An arginine projecting from a helix, with aromatic side chains nearby, marked the site on a bacterial plasmid stabilization protein against which a nanobody (VHH) was designed. Every structure and outcome described here was computed, and none came from experiment.

Target sequence: MKIVFLESSAPDVAWFRFYYQSVFPDGARRAGLQFKALQTTLAANPYAGHPSDTGRDVRELFIPRTPFTLIYRVTPQQIEVLRLWDTRRGDTF

Starting nanobody, numbered sequentially rather than by an antibody scheme: QVQLVESGGGSVQAGGSLRLSCAASGRSLRFYDMAWFRQAPGKERENVAVINWSGGRTYYAESVKGRFTISRDNAKNTVYLQMNSLKPEDTAVYYCAALFIGLTITTDESDYDYWGQGTQVTVSS

Folding the sequences together gives this model.
């Protein structure tokens, strides 16, 4: 199933890239591999994440060994990523 | 899906200049790191240059440093390769490639998700 990053995630993606460019560059290769693997898993199993308390039909899937979680929903056509949330910044998204 | 189409290739004499363009359709390049690769006859494909999503970081292969400049215009959804002081050894098919949400600059072609069809550059003596 196709994965689409919605406009709402754009600032999160910018932070995700900045984090691995400037804050924790030594982790960038591992995080990149984990992020690609997670997207492959999610595309094959759209319900791999856990239901979220933040909204109806919203799910959460943690990126292993990173502080980041995908906040997404499944539609008939595609998986829609709403947020890419750094959990250390709090629970708000 | 993003679709990439290269243009601007052709024949020039050594010392000349060319500007390659890579136009994207289907999606905005805003989330993509972009690269140029080239393949000369009988050789493996090699990285030429990389530019990250914001344009703030670039990489150049040693063989092209100081002669080639990669740039992007996200409003036009296009990436460019300005090639100056061209040499016969720059003769190759040039490919544009895109990497979705890259976290570090990479020159490994297996990391790139989407590829253009290529445009021929021929530099004669």
């Amino acid at each position: 199933m196709k994965i689409v990053f919605l406009e709402s995630s754009a600032p999160d993606v910018a932070w995700f890239r900045f984090y691995y460019q400037s804050v924790f560059p030594d982790g960038a290769r591992r995080a990149g591999l984990q992020f690609k693997a997670l997207q492959t898993t999610l595309a094959a199993n759209p319900y791999a994440g856990h239901p979220s308390d933040t909204g109806r039909d919203v799910r959460e899937l943690f990126i292993p060994r990173t502080p980041f979680t995908l906040i997404y929903r499944v539609t008939p056509q595609q998986i829609e990523v709403l947020r890419l949330w750094d959990t250390r910044r709090g629970d708000t998204f | 899906q993003v679709q990439l189409v290269e243009s601007g290739g052709g024949s020039v004499q050594a010392g000349g200049s060319l500007r390659l363009s890579c136009a994207a359709s289907g999606r905005s390049l805003r989330f993509y790191d972009m690269a140029w690769f080239r393949q000369a006859p009988g050789k493996e494909r090699e990285n030429v240059a990389v530019i990250n999503w914001s344009g703030g970081r670039t990489y150049y292969a040693e063989s092209v440093k100081g002669r080639f400049t990669i740039s992007r215009d996200n409003a036009k959804n296009t990436v460019y390769l300005q090639m100056n002081s061209l040499k016969p050894e720059d003769t190759a098919v040039y490919y544009c490639a895109a990497l979705f949400i890259g976290l570090t600059i990479t020159t490994d072609e297996s990391d790139y998700d989407y590829w253009g069809q290529g445009t021929q550059v021929t530099v004669s003596s």

In the starting model, that arginine, target Arg17, met binder Phe31 and Asp33 of CDR1 and Trp53 of CDR2. CDR3 laid Phe100, Ile101 and Leu103 across a largely hydrophobic surface, while its Asp111 and Asp113 paired with basic target residues. This design was the first running best.

In the presence of p.Leu103Phe, predicted binding appeared diminished. The CDR3 leucine had nestled among target Phe16, Arg17, Tyr20, Ala31 and Gly32, whereas the variant could not be placed reliably. A rigid ring was probably too bulky for this helical pocket.

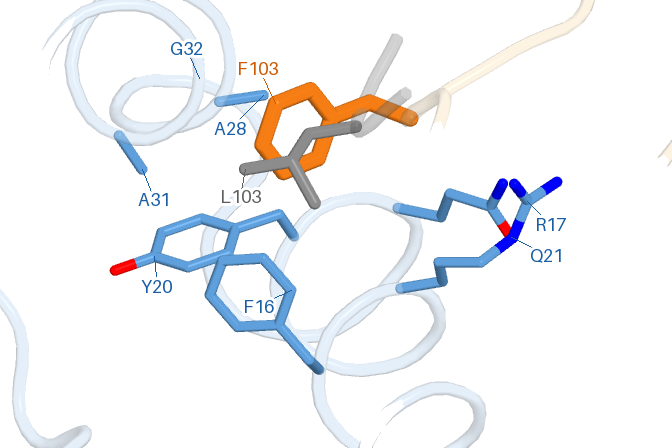
The p.Leu103Phe mutation, with the old side chain in gray, the new one in orange, and target residues including Phe16, Arg17 and Tyr20 in blue. Only one of the repeated predictions is pictured each time, with dashes for its possible hydrogen bonds; the text counts only contacts that most of the models share.

As for p.Asp111Val, the binder ended up binding worse in the prediction. This CDR3 aspartate had formed a salt bridge with target Arg29 and a backbone hydrogen bond to Lys36. Valine cannot pair with a charge, which may explain why no dependable pose emerged.

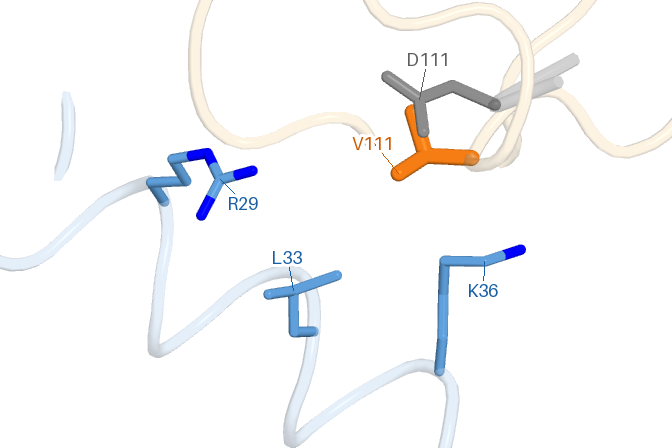
The p.Asp111Val mutation beside target Arg29, Leu33 and Lys36.

The p.Tyr32Arg mutant was expected to bind far less avidly than the running best. The CDR1 tyrosine had only grazed target Arg17, so lost contacts hardly explained the variant's uncertain placement. Repulsion between the two arginines, or a disturbed loop, may have been responsible.

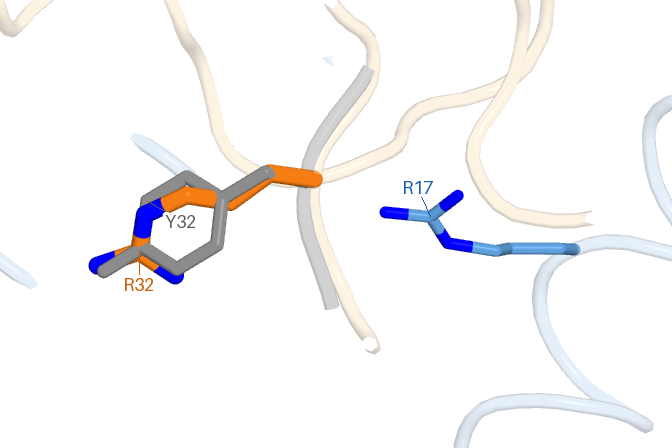
The p.Tyr32Arg variant laid onto the earlier pose, near target Arg17.

The entry for p.Arg30Tyr was a predicted improvement on the running best. This CDR1 position gave up a salt bridge with target Glu7 and rested against Ala10 instead. Elsewhere, binder Gly102 gained a backbone hydrogen bond to target Arg17, and binder Thr104 met target Ala28. Covering a small nonpolar patch seemed worth more than the ion pair, and the mutation was carried forward.

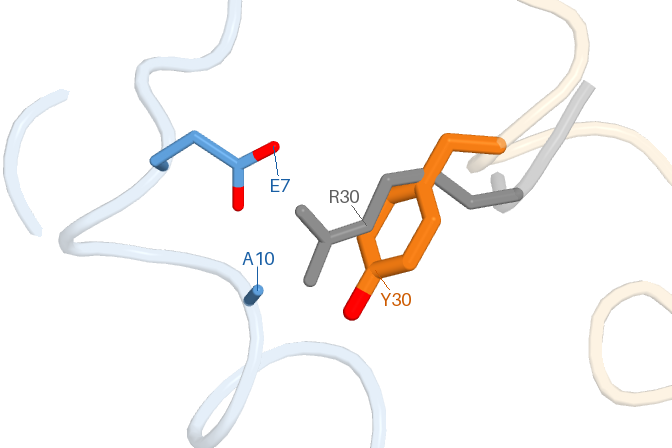
The p.Arg30Tyr mutation beside target Glu7 and Ala10.

In the presence of p.Tyr30Phe, p.Asp33Lys and p.Leu103Phe, modelled binding appeared greatly diminished. No trustworthy pose remained. Lysine reversed the charge that had paired with target Arg17, and phenylalanine at binder position 103 had already fared poorly alone, but the loss could not be apportioned among the three mutations.

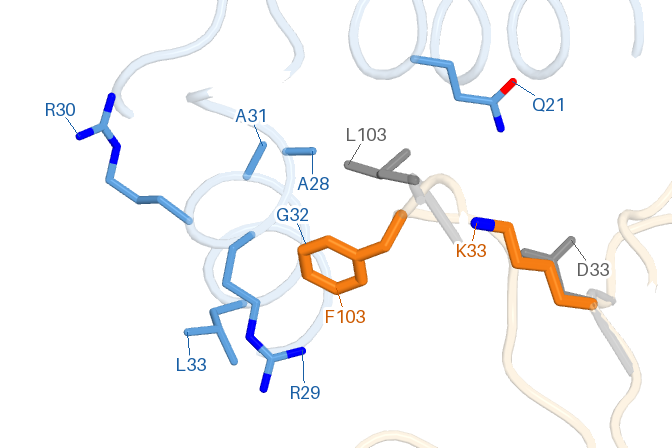
The p.Leu103Phe and p.Asp33Lys mutations laid onto the earlier pose, near target Gln21, Ala28 and Ala31.

As for p.Leu103Thr, the binder was predicted to end up binding worse. The model no longer settled on a clear arrangement. The shorter, more polar threonine presumably replaced only part of leucine's packing around target Phe16 and Tyr20.

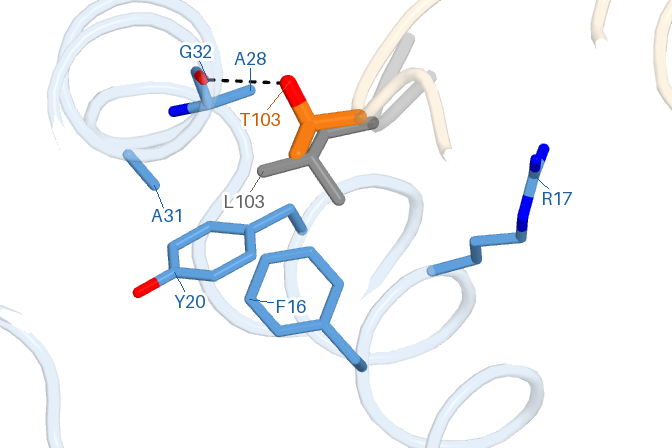
The p.Leu103Thr mutation among target Phe16, Arg17, Tyr20 and Ala28.

The p.Leu99Phe mutant was expected to bind about as well as the running best. Either side chain at this CDR3 position merely brushed target Lys36, so the ring apparently had little to grip. A new contact between binder Gln1 and target Lys2 brought no evident advantage, and leucine was retained.

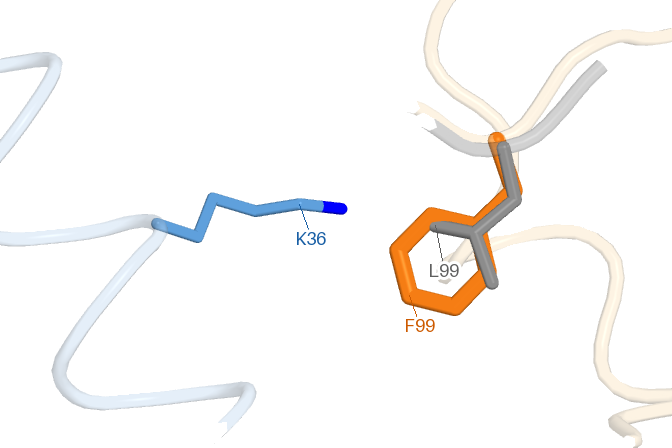
The p.Leu99Phe mutation beside target Lys36.

The entry for p.Gly102Thr was a large predicted regression from the running best. The glycine's backbone had hydrogen-bonded to target Arg17, and the variant lacked a reliable pose. Glycine allows close approaches and backbone angles that a branched residue resists, and CDR3 may have depended on that freedom.

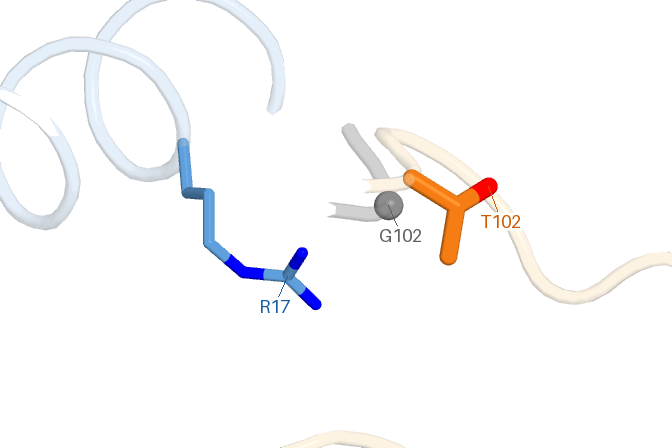
The p.Gly102Thr mutation beside target Arg17.

In the presence of p.Phe100Asn, p.Gly102Gln and p.Leu103Asn, computed binding appeared diminished. Binder Phe100 had lain against target Phe5 and Gln39, Gly102 had bonded to Arg17, and Leu103 had filled the helical pocket. With three polar amides in their place, the pose became uncertain. Lost hydrophobic surface was a plausible cause, though no single mutation could be blamed.

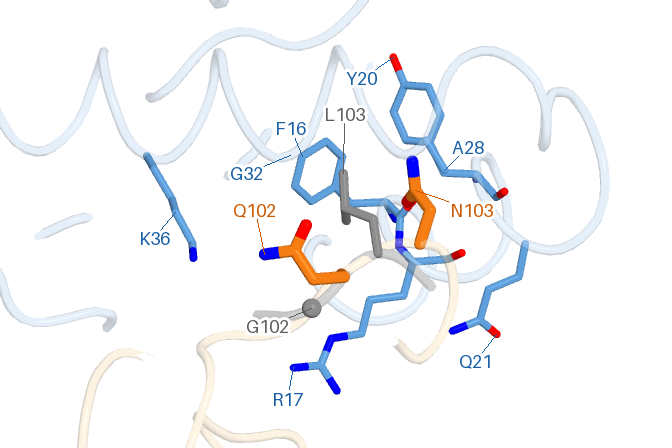
The p.Leu103Asn and p.Gly102Gln mutations laid onto the earlier pose, near target Phe16, Arg17 and Tyr20.

As for p.Leu103Ser, the binder ended up binding far worse in the model. Its position on the target was unresolved. Serine, smaller still than threonine and lacking its methyl group, probably left the space beside target Phe16 and Tyr20 mostly empty.

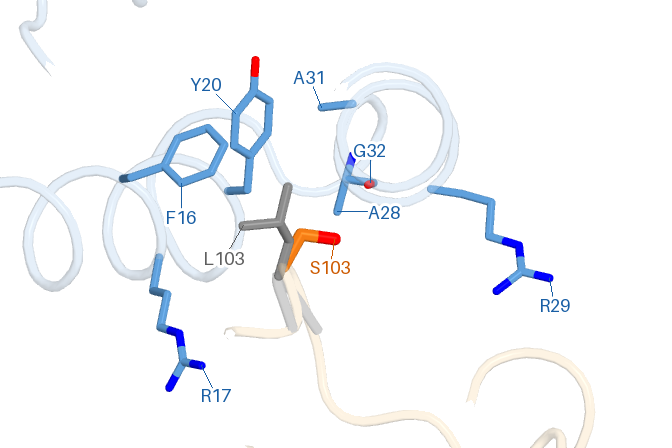
The p.Leu103Ser variant laid onto the earlier pose, among target Phe16, Tyr20 and Ala31.

The p.Leu103Glu mutant was predicted to bind far less avidly than the running best. Again no credible arrangement was found. Occupying leucine's largely nonpolar pocket would have meant stripping water from a carboxylate, a cost that nearby target Arg17 apparently could not repay.

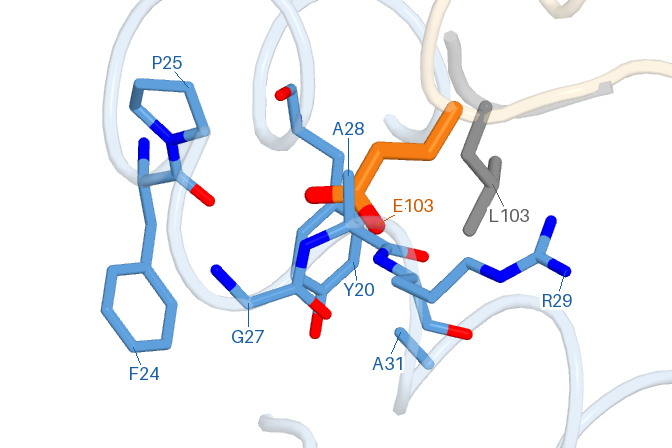
The p.Leu103Glu variant laid onto the earlier pose, near target Tyr20, Phe24 and Ala28.

The entry for p.Phe100Leu was a computed improvement on the running best. Leucine kept the contact with target Phe5 but not that with Gln39. Binder Arg27 came to rest on target Val4, while binder Gly102 lost its hydrogen bond to Arg17. A smaller hydrophobic residue may have let CDR3 sit more comfortably, although the contacts offered no clear explanation. The mutation was kept.

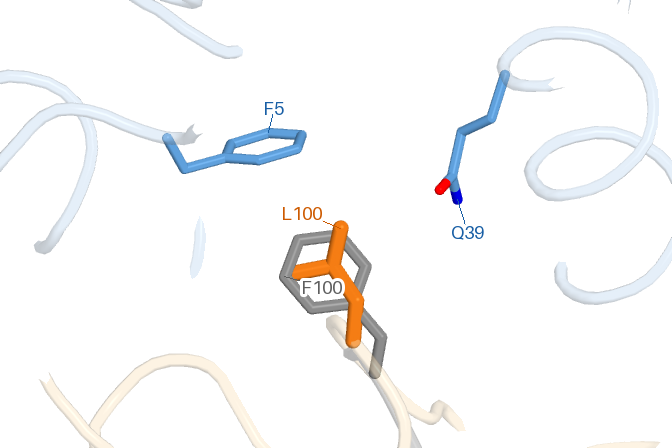
The p.Phe100Leu mutation beside target Phe5 and Gln39.

In the presence of p.Leu103Thr, now alongside binder Leu100, predicted binding appeared diminished. Threonine kept leucine's contacts with target Phe16, Tyr20 and Ala31, reached Ala28 and Gly32, and hydrogen-bonded to the Ala28 backbone. It no longer touched Arg17, however, and the new bond seemingly did not make up for the smaller nonpolar side chain.

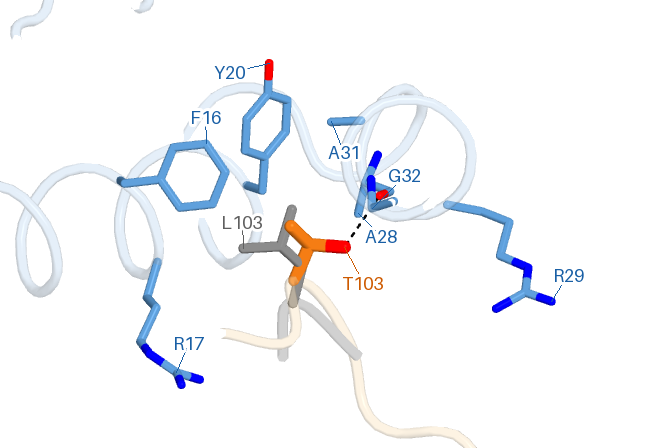
The p.Leu103Thr mutation among target Phe16, Tyr20, Ala28 and Gly32.

As for p.Leu103Thr combined with p.Tyr112Thr and p.Tyr114Val, the binder ended up binding better in the prediction. Thr103 made the same contacts as in the preceding variant. Farther along CDR3, position 112 had no lasting target contact before or after, and Val114 newly skimmed target Lys2. Binder Leu100 moved from target Phe5 to Lys36 and Gln39, while binder Ile101 left Val13 and Phe16 and gained a backbone hydrogen bond to Gln39. Since Thr103 alone had been unfavorable, one or both tyrosine replacements probably helped by repositioning the loop. All three mutations were carried forward.

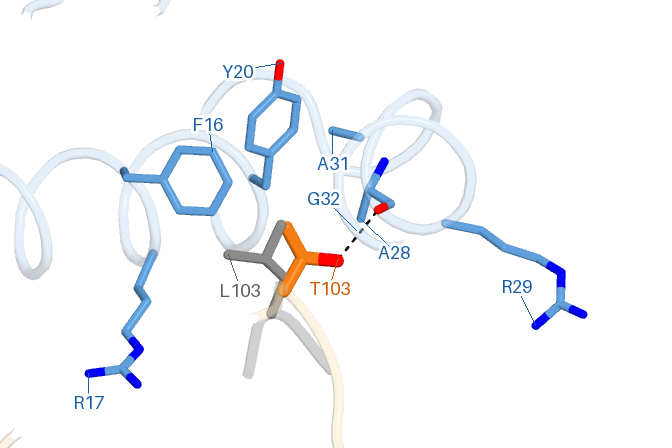
The p.Leu103Thr mutation of the triple variant, among target Phe16, Tyr20 and Ala28.

The p.Ile101Asn mutant was expected to bind far less avidly than the running best. This CDR3 isoleucine had pressed against target Phe5 and Phe35, and its replacement left the pose in doubt. Asparagine is similar in size and could in principle keep the backbone bond to Gln39, so polarity against two aromatic rings was the likelier problem.

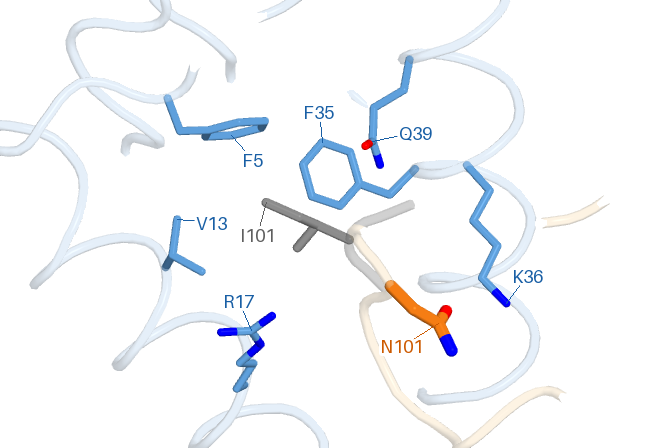
The p.Ile101Asn variant laid onto the earlier pose, near target Phe5, Phe35 and Gln39.

The entry for p.Tyr30Phe was a predicted improvement on the running best. Both rings lay against target Ala10, so the contacts did not explain the gain. The hydroxyl may simply have been a liability on this nonpolar patch. The mutation was kept.

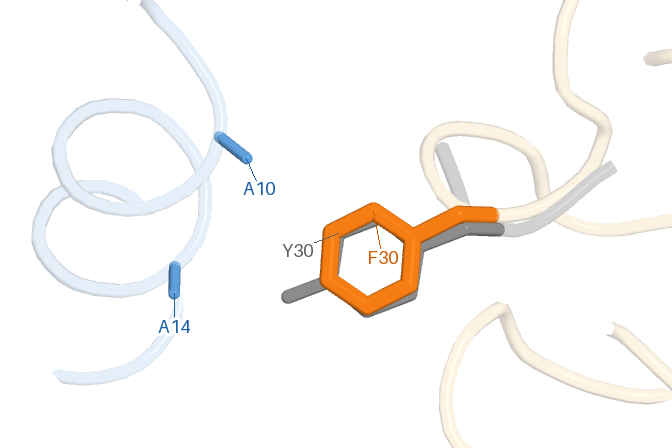
The p.Tyr30Phe mutation beside target Ala10 and Ala14.

The best design overall thus carried p.Arg30Phe, p.Phe100Leu, p.Leu103Thr, p.Tyr112Thr and p.Tyr114Val. Its interface was modelled with confidence, and it was predicted to bind far better than the starting nanobody.

Final sequence: QVQLVESGGGSVQAGGSLRLSCAASGRSLFFYDMAWFRQAPGKERENVAVINWSGGRTYYAESVKGRFTISRDNAKNTVYLQMNSLKPEDTAVYYCAALLIGTTITTDESDTDVWGQGTQVTVSS

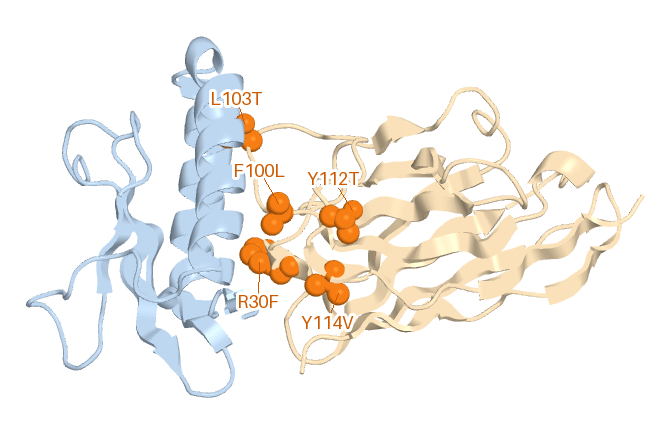
The whole final complex, with the target in pale blue, the binder in pale orange, and side chains that differ from the start as orange spheres.

Against this target, the predictions favored a hydrophobic core with polar contacts at its rim. In CDR1, that meant an aromatic residue at position 30, preferably phenylalanine, over target Ala10. Binder Phe31 and Trp53, neither of which was varied, covered the adjoining surface and Arg17. In CDR3, the favored residues were leucine at 100, hydrophobic isoleucine at 101 against target Phe5 and Phe35, and glycine at 102. Aspartate suited position 111, pairing with target Arg29 at the start and Lys36 at the end. Position 103 called for a close fit beside target Phe16 and Tyr20: leucine beat every single replacement tried, and threonine prevailed only in the company of binder Thr112 and Val114.

The predictions disfavored a bulky ring, a very small side chain or a negative charge at binder position 103, a polar residue at 101, a branched residue at 102, and loss of the acid at 111. More tentatively, they also argued against bringing positive charge close to target Arg17.